Substitutions in a minibinder against an oxidoreductase dimerisation domain

The target is a pyridine nucleotide-disulphide oxidoreductase dimerisation domain-containing protein from a Deltaproteobacteria bacterium. Its site spans several strands, nearby loops and a short stretch of helix.

The target sequence is: MDLRVVPRVTFTDPGIASVGLTEAQAGERGVDVAVATLPMTHVPRALAARDTRGLVKLVADAKTNLLVGAHVLAPEAGEMIQAAAMMIRFDLRVDQIAAMLHPYLTNAEALKLACLAFTKDVEKLSCCAA

The starting design, a 90-residue helical minibinder, is: SRREMKRLLREATRLFERGDPADADRLISLMARIYALLVELAPDDESMRTAAEVAKRLYERIVDEYKRTGTIPVDEVEQFLVLLDIMQIQ

The predicted pose of the binder on its target:
């Protein structure tokens, strides 16, 4: 079992779910850190459910573009974090995740949108919920 | 200040990862200083306000448990540190 990718969930309201390295942890380990954040207000599923509390933070290694951490404050955060755990476990790059197909109107779409936020203006993402 | 919060978060993360019970009081003290900064920041952004409210509730649970048992509730502290990391503005 690879304990580096053990997801953790705390049942607050909204929930907290986390896997991999925080920004602070990555920095301490000498990773060339890149971060992206996406408020849940930019997630079509959250808008449809009328519950846009929270945000997603992703941590990547800027040298390799590998995703090394994912941290979620959101309704159903535990459901979202399993996908992130798989992405980290199998060494997916931010650009690969951003290029994947994702189910529309799911909170898991937030992970793709957060990957786009590494290179795109988050405010522009909110206008194009297609 | 945000620079001070980032510094305190790095230090708290180091202590937490070492996991030395002798550092428990120091870790709680760092968390108290970070909590005070969260109160001062009073962010205008709704997602940050949500994060701050959840962090405050976690902090209160952690302190209550520590006072009651004398031990750090490891899972809750880890998630508190995650929330603080999320809240770093950049």
């Amino acid at each position: 079992m690879d304990l580096r990718v053990v997801p953790r969930v705390t049942f607050t309201d909204p929930g907290i779910a986390s896997v991999g390295l925080t920004e602070a942890q990555a920095g301490e380990r000498g990773v060339d850190v890149a971060v992206a954040t996406l408020p849940m207000t930019h997630v079509p599923r959250a808008l449809a459910a009328r519950d846009t509390r929270g945000l997603v933070k992703l941590v990547a290694d800027a040298k390799t573009n590998l995703l090394v951490g994912a941290h979620v404050l959101a309704p159903e955060a535990g459901e979202m974090i399993q996908a992130a755990a798989m992405m980290i476990r199998f060494d997916l790059r931010v650009d690969q995740i951003a290029a994947m197909l994702h189910p529309y109107l799911t909170n898991a779409e937030a992970l793709k949108l957060a990957c786009l936020a590494f290179t795109k203006d988050v405010e522009k993402l909110s206008c194009c919920a297609a | 200040s945000r620079r001070e919060m980032k510094r305190l978060l790095r230090e708290a993360t180091r202590l937490f990862e070492r996991g030395d019970p002798a550092d428990a009081d120091r870790l709680i003290s760092l968390m108290a200083r970070i909590y005070a900064l969260l109160v001062e920041l009073a962010p205008d952004d709704e997602s940050m306000r949500t994060a701050a409210e959840v962090a405050k509730r976690l902090y209160e649970r952690i302190v209550d448990e520590y006072k009651r048992t004398g031990t750090i509730p490891v899972d809750e502290v880890e998630q508190f540190l995650v929330l603080l990391d999320i809240m770093q503005i950049q």

All structures and outcomes here are computed, not measured, and real binding may differ. Every substitution is in the binder. Each design is made from and compared with the current lead, initially the starting design.

Q: Binder Glu78, in helix 4, rests against the target's Arg8 and forms a salt bridge with it. Is p.Glu78Asp predicted to improve binding, or to be a liability?

A: Neither; it is predicted to be neutral and is not kept. Asp78 loses the packing but retains the salt bridge, so the shorter acid seems sufficient.

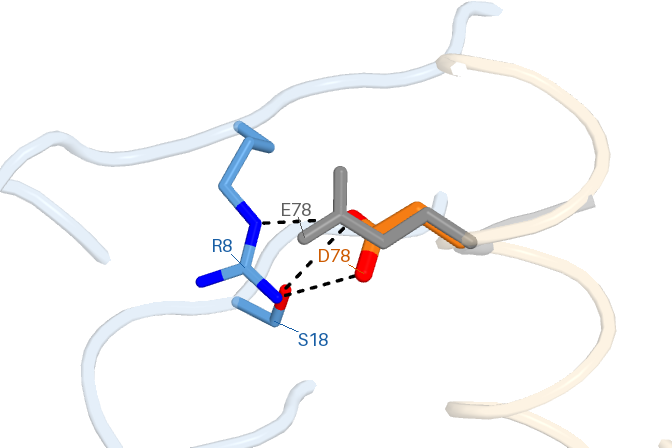
The p.Glu78Asp substitution beside target Arg8 and Ser18, with the old side chain gray, the new one orange and target residues blue. In every panel, a dashed line is a polar contact in that particular model; the text follows the consensus of the predictions, so the two can differ.

Q: Binder Gln88, in helix 4, only grazes the target's Glu23 and Lys57. Could you say whether p.Gln88Ser is favourable for predicted binding?

A: Yes, it is favourable, and this design becomes the current lead. Ser88 makes the same faint contacts, which do not explain the gain. Elsewhere, binder Arg10 now meets target Gly27 and hydrogen-bonds to its backbone, so the effect may be indirect.

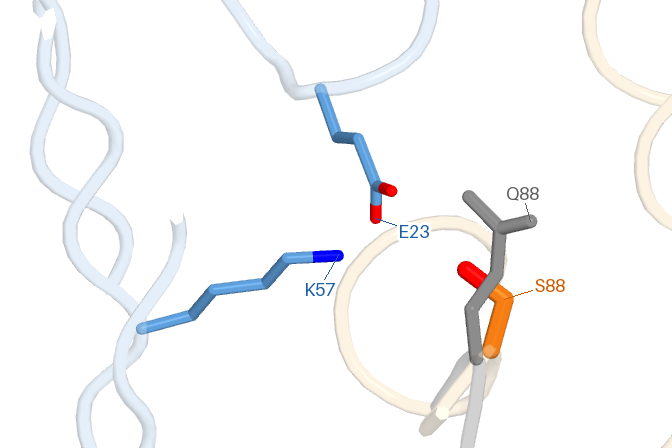
The p.Gln88Ser substitution with target Glu23 and Lys57.

Q: Binder Thr13, in helix 1, touches the target's Gln25. Binder Asp85, in helix 4, lies against target Thr22 and Glu23, hydrogen-bonds to the backbone of Glu23 and Ala24, and forms a salt bridge with Lys57. Say we engineer p.Thr13Leu + p.Asp85Leu. Gain, loss, or no real change in predicted binding?

A: A large loss, and the pair is dropped. The complex cannot be modelled with confidence, so no new contacts can be described. Leucine cannot replace the aspartate's polar bonds, a plausible cause, but the two substitutions are not separated here.

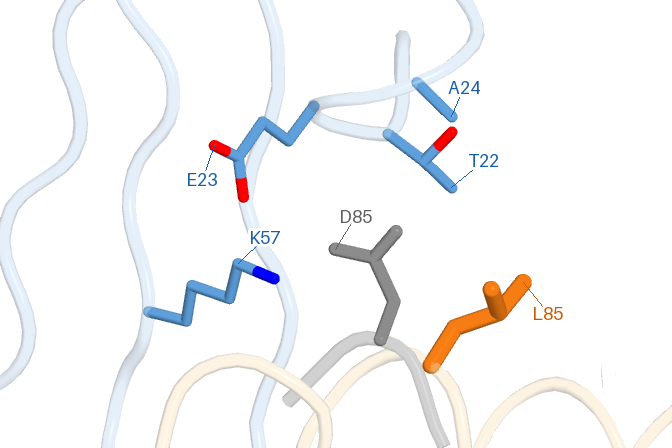
The p.Asp85Leu substitution with target Thr22, Glu23, Ala24 and Lys57.

Q: Binder Gln79, in helix 4, touches and hydrogen-bonds to the target's Thr10. Does p.Gln79Leu leave predicted binding unchanged?

A: Yes, essentially, and the current lead stays. Leu79 gives up the hydrogen bond but spreads across target Arg8, Val9, Thr10 and Ile16. Binder Arg10 loses target Gly27, and binder Asp75 loses its salt bridge to target Arg8. Broader packing may offset these losses.

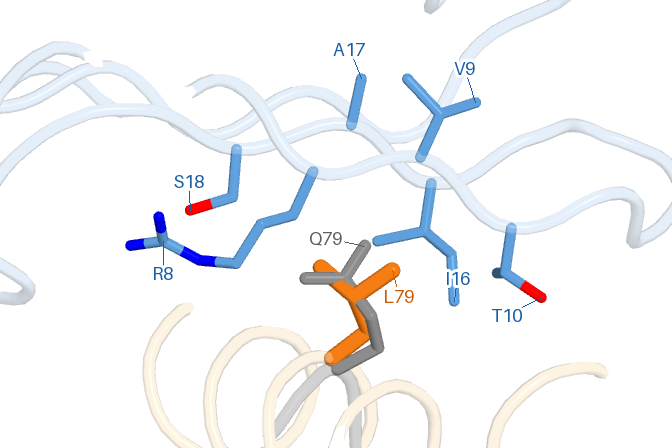
The p.Gln79Leu substitution with target Arg8, Val9, Thr10, Ile16, Ala17 and Ser18.

Q: Binder Asp85 bonds to the target's Lys57 and to the backbone of Glu23 and Ala24, although it also sits near the negative charge of Glu23. Should p.Asp85Lys improve predicted binding, or be a liability?

A: It is a severe liability and is discarded. Lys85 retains only a hydrogen bond from its own backbone to target Lys57, and binder Lys6 and Arg10 lose contacts with the target helix. An acid probably suits this spot because it can both cap the exposed backbone amides at the start of that helix and pair with Lys57. Neither lysine nor leucine can.

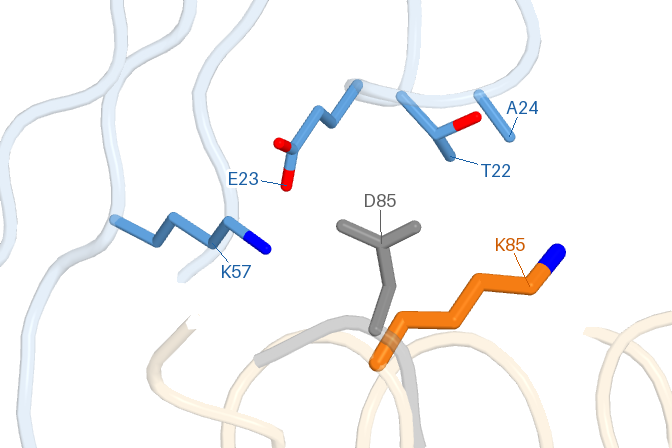
The p.Asp85Lys substitution with target Thr22, Glu23, Ala24 and Lys57.

Q: Binder Glu17, in helix 1, hydrogen-bonds to the target's Gln25 and forms a salt bridge with Arg29. Is p.Glu17Phe expected to be favourable for binding?

A: It is predicted to be neutral and is not adopted. Phe17 leans on target Gln25 without either polar bond, and binder Asp75 loses its bridge to target Arg8. The glutamate's bonds may be worth little, as is common where water competes for them.

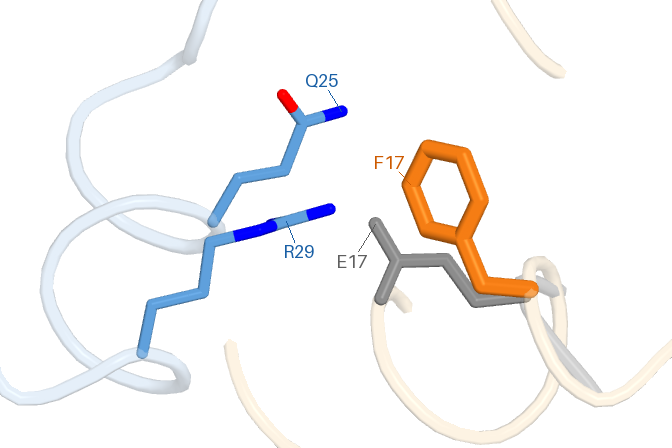
The p.Glu17Phe substitution with target Gln25 and Arg29.

Q: Binder Ala51, in helix 3, just brushes the target's Leu73. Suppose we introduce p.Ala51Lys. Gain, loss, or no real change in predicted binding?

A: A large loss, so alanine stays. Lys51 makes only faint contact with target Leu55 and Leu73, which hardly explains the drop. A long, charged side chain may fit poorly beside these nonpolar residues.

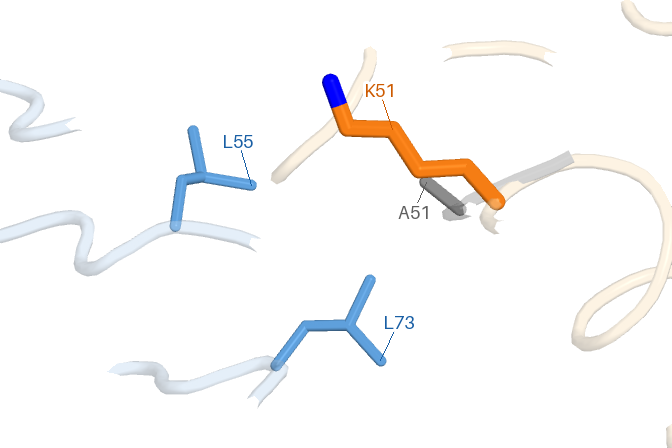
The p.Ala51Lys substitution with target Leu55 and Leu73.

Q: Binder Arg57, in helix 3, hydrogen-bonds to the backbone of the target's Asp13. Does p.Arg57Glu leave predicted binding unchanged?

A: Yes, about unchanged, and it is not carried forward. Glu57 has no consistent contact with the target, suggesting that the arginine's bond is dispensable.

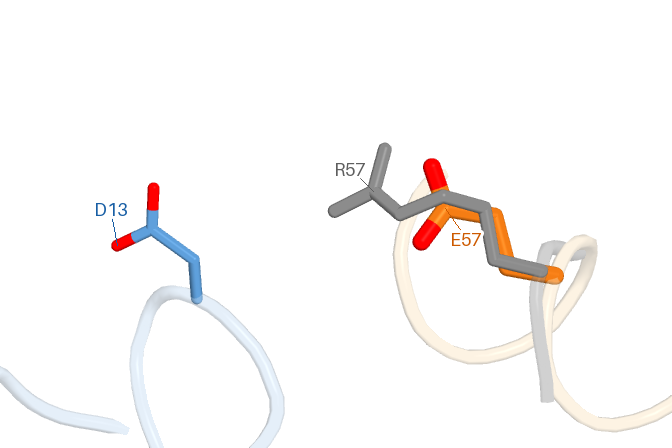
The p.Arg57Glu substitution with target Asp13.

Q: Binder Glu17 pairs with the target's Gln25 and Arg29. Does reversing its charge with p.Glu17Lys improve predicted binding, or is it a liability?

A: Neither; the current lead stands. Lys17 loses both bonds and brings a like charge near target Arg29, while binder Arg10 loses its hydrogen bond to target Gly27. With acidic, aromatic and basic residues faring alike, position 17 appears permissive.

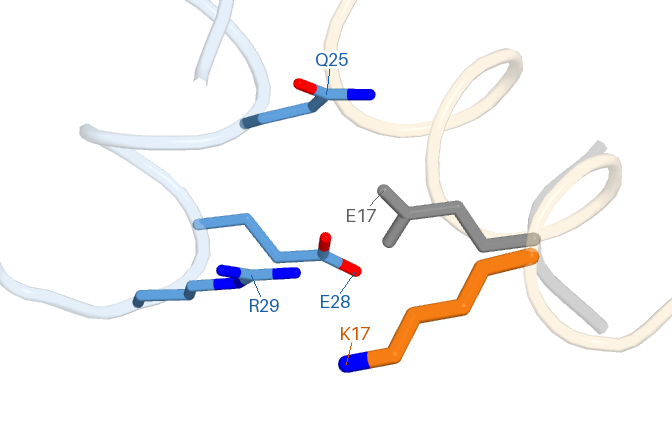
The p.Glu17Lys substitution with target Gln25, Glu28 and Arg29.

Q: Binder Leu9, in helix 1, skims the target's Ala24, and binder Thr50, in helix 3, rests on target Pro14. Could you say whether p.Leu9Phe + p.Thr50Trp is favourable for predicted binding?

A: No, it is strongly unfavourable and is dropped. Phe9 still only skims Ala24, while Trp50 leaves Pro14 for target Arg53, Gly54 and Leu73. Some contacts appear elsewhere, but binder Lys6 and Arg10 lose contacts with the target helix. The added bulk may shift the binder, though either substitution could be responsible.

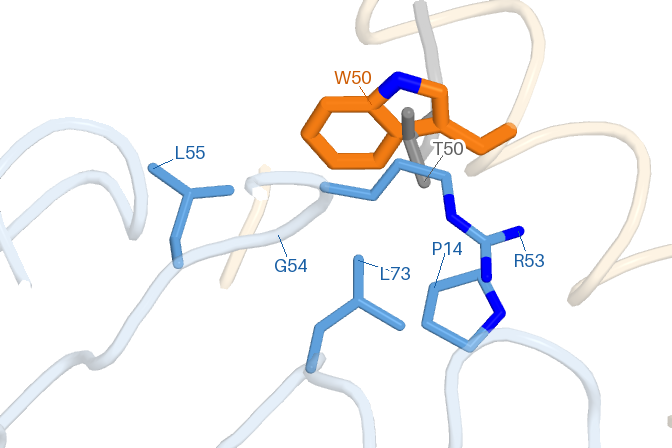
The p.Thr50Trp substitution with target Pro14, Arg53, Gly54, Leu55 and Leu73.

Q: Binder Val54, in helix 3, nestles against the target's Thr12 and Ile16. Say we make p.Val54Asn. Gain, loss, or no real change in predicted binding?

A: A large loss, and valine is retained. Asn54 only grazes target Thr12, Asp13, Pro14 and Leu73. The likely cost is replacing a snug nonpolar contact with an amide that finds no hydrogen-bond partner on the target.

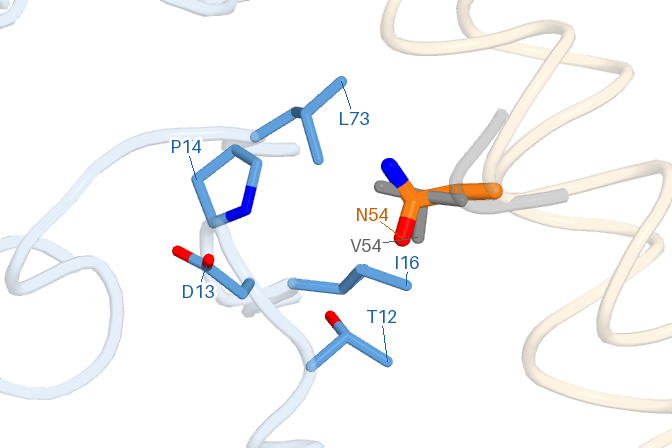
The p.Val54Asn substitution with target Thr12, Asp13, Pro14, Ile16 and Leu73.

Q: In helix 4, binder Asp75 forms a salt bridge with the target's Arg8, and binder Val82 sits against target Ser18 and His71. Does p.Asp75Thr + p.Val82Phe leave predicted binding unchanged?

A: No, it goes down, and neither is kept. Thr75 touches Arg8 without a salt bridge, and Phe82 trades Ser18 for target Ile16 and Lys57 while keeping His71. Binder Glu78 and Gln79 gain hydrogen bonds, but binder Lys6 and Arg10 lose contacts. Other designs lose the Asp75 bridge at no net cost, which hints at the ring's bulk without isolating it.

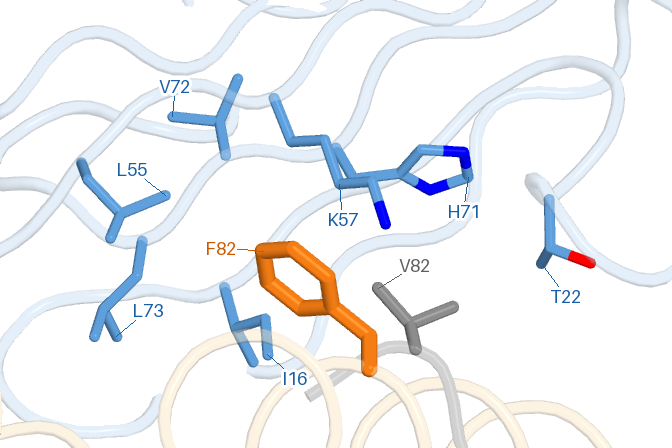
The p.Val82Phe substitution with target Ile16, Thr22, Leu55, Lys57, His71, Val72 and Leu73.

Q: Binder Ala51 makes only slight contact with the target's Leu73. Will p.Ala51Leu improve predicted binding, or be a liability?

A: It is a liability, though a smaller one than lysine, and is set aside. Leu51 does press against target Leu55 and Leu73, and binder Ile86 gains contact with target Lys57, so the added contacts do not account for the result. Since both larger residues fare worse than alanine, space here is probably tight.

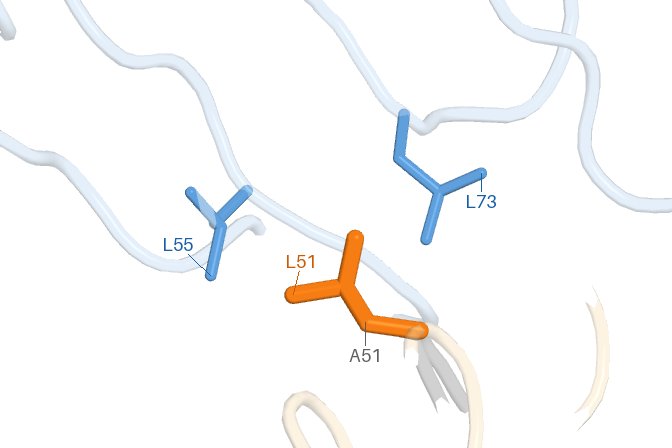
The p.Ala51Leu substitution with target Leu55 and Leu73.

Q: Binder Thr50 lies against the target's Pro14. Is p.Thr50Gln a favourable change for predicted binding?

A: No, it is unfavourable and is not kept. Gln50 reaches target Arg53 and hydrogen-bonds to the backbone of Gly54 but, like tryptophan, abandons Pro14. Contact with the proline ring may matter more than the new bond.

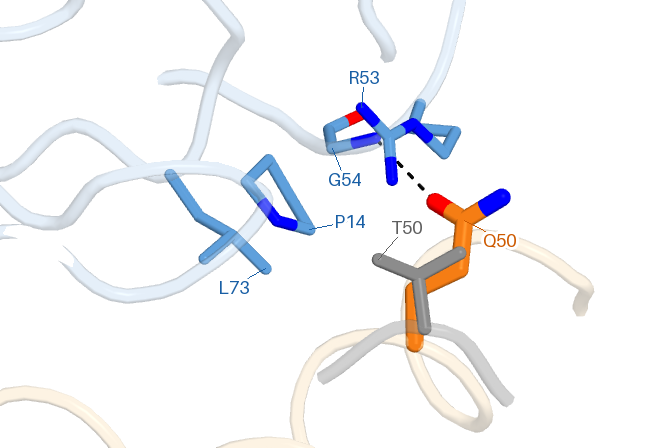
The p.Thr50Gln substitution with target Pro14, Arg53, Gly54 and Leu73.

Q: Binder Thr50 touches the target's Pro14, while binder Ile89, at the end of helix 4, has no lasting target contact. Say we engineer p.Thr50Ile + p.Ile89Ser. Gain, loss, or no real change in predicted binding?

A: A gain, and this design becomes the current lead. Ile50 keeps Pro14 and adds target Arg53, while Ser89 touches and hydrogen-bonds to target Lys57. Isoleucine, branched like threonine, may preserve the fit while extending it, and serine gives the lysine a polar partner. The credit cannot be divided between them.

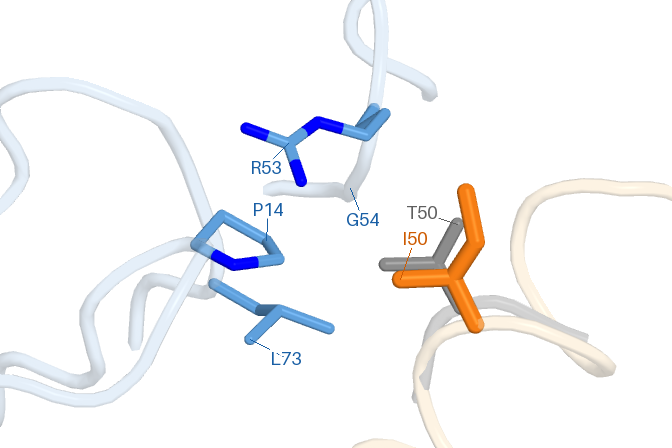
The p.Thr50Ile substitution with target Pro14, Arg53, Gly54 and Leu73.

Q: Binder Ile86, in helix 4, fits against the target's Leu55, Lys57 and His71, and binder Ser89 hydrogen-bonds to that lysine. Does p.Ile86Asn + p.Ser89Glu leave predicted binding unchanged?

A: No, it falls sharply, and the pair is discarded. Asn86 keeps Lys57 and His71 and hydrogen-bonds to the latter's backbone, but loses Leu55. Glu89 finds no stable contact, despite a charge that might suit Lys57. Binder Gln79 gains a hydrogen bond to target Ser18. The lost nonpolar packing, the lost serine bond, or both may be responsible.

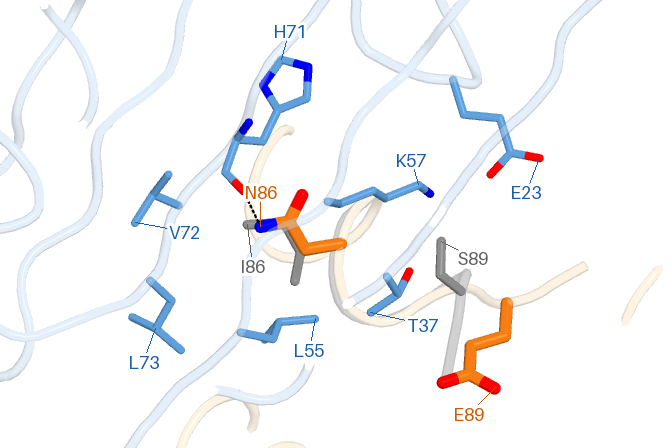
The p.Ile86Asn + p.Ser89Glu substitutions with target Glu23, Thr37, Leu55, Lys57, His71, Val72 and Leu73.

The best design overall carries p.Thr50Ile + p.Gln88Ser + p.Ile89Ser. It is predicted to bind better than the starting design, with a confidently modelled interface.

Its sequence is: SRREMKRLLREATRLFERGDPADADRLISLMARIYALLVELAPDDESMRIAAEVAKRLYERIVDEYKRTGTIPVDEVEQFLVLLDIMSSQ

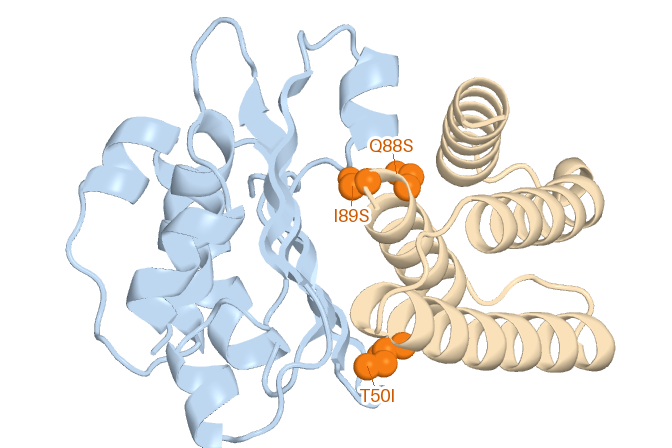
The whole final complex, with the target pale blue, the binder pale orange and side chains that differ from the start shown as orange spheres.

The predictions favour a binder with compact nonpolar side chains over the target's strands and an acid at the start of its helix. The best-supported binder positions are Asp85, which engages target Lys57 and the backbone of Glu23 and Ala24; Val54, against target Thr12 and Ile16; and a small residue at 51, near target Leu73. Binder Val82 and Ile86 also seem worth retaining, although each is changed only in a pair. Binder Leu83, on target Ile16 and Leu73, and binder Lys6, Arg10 and Arg14, which form salt bridges with the target helix, belong to the interface but are untested.

The predictions also favour serine at binder position 88 and, in combination, isoleucine at 50 on target Pro14 with serine at 89 beside target Lys57. Binder positions 17, 57, 78 and 79 tolerate the substitutions tried. The changes to avoid are removing the acid at 85, making 54 polar, enlarging 51 and placing a residue at 50 that leaves Pro14, and, less certainly, a bulky ring at 82 or a polar side chain at 86.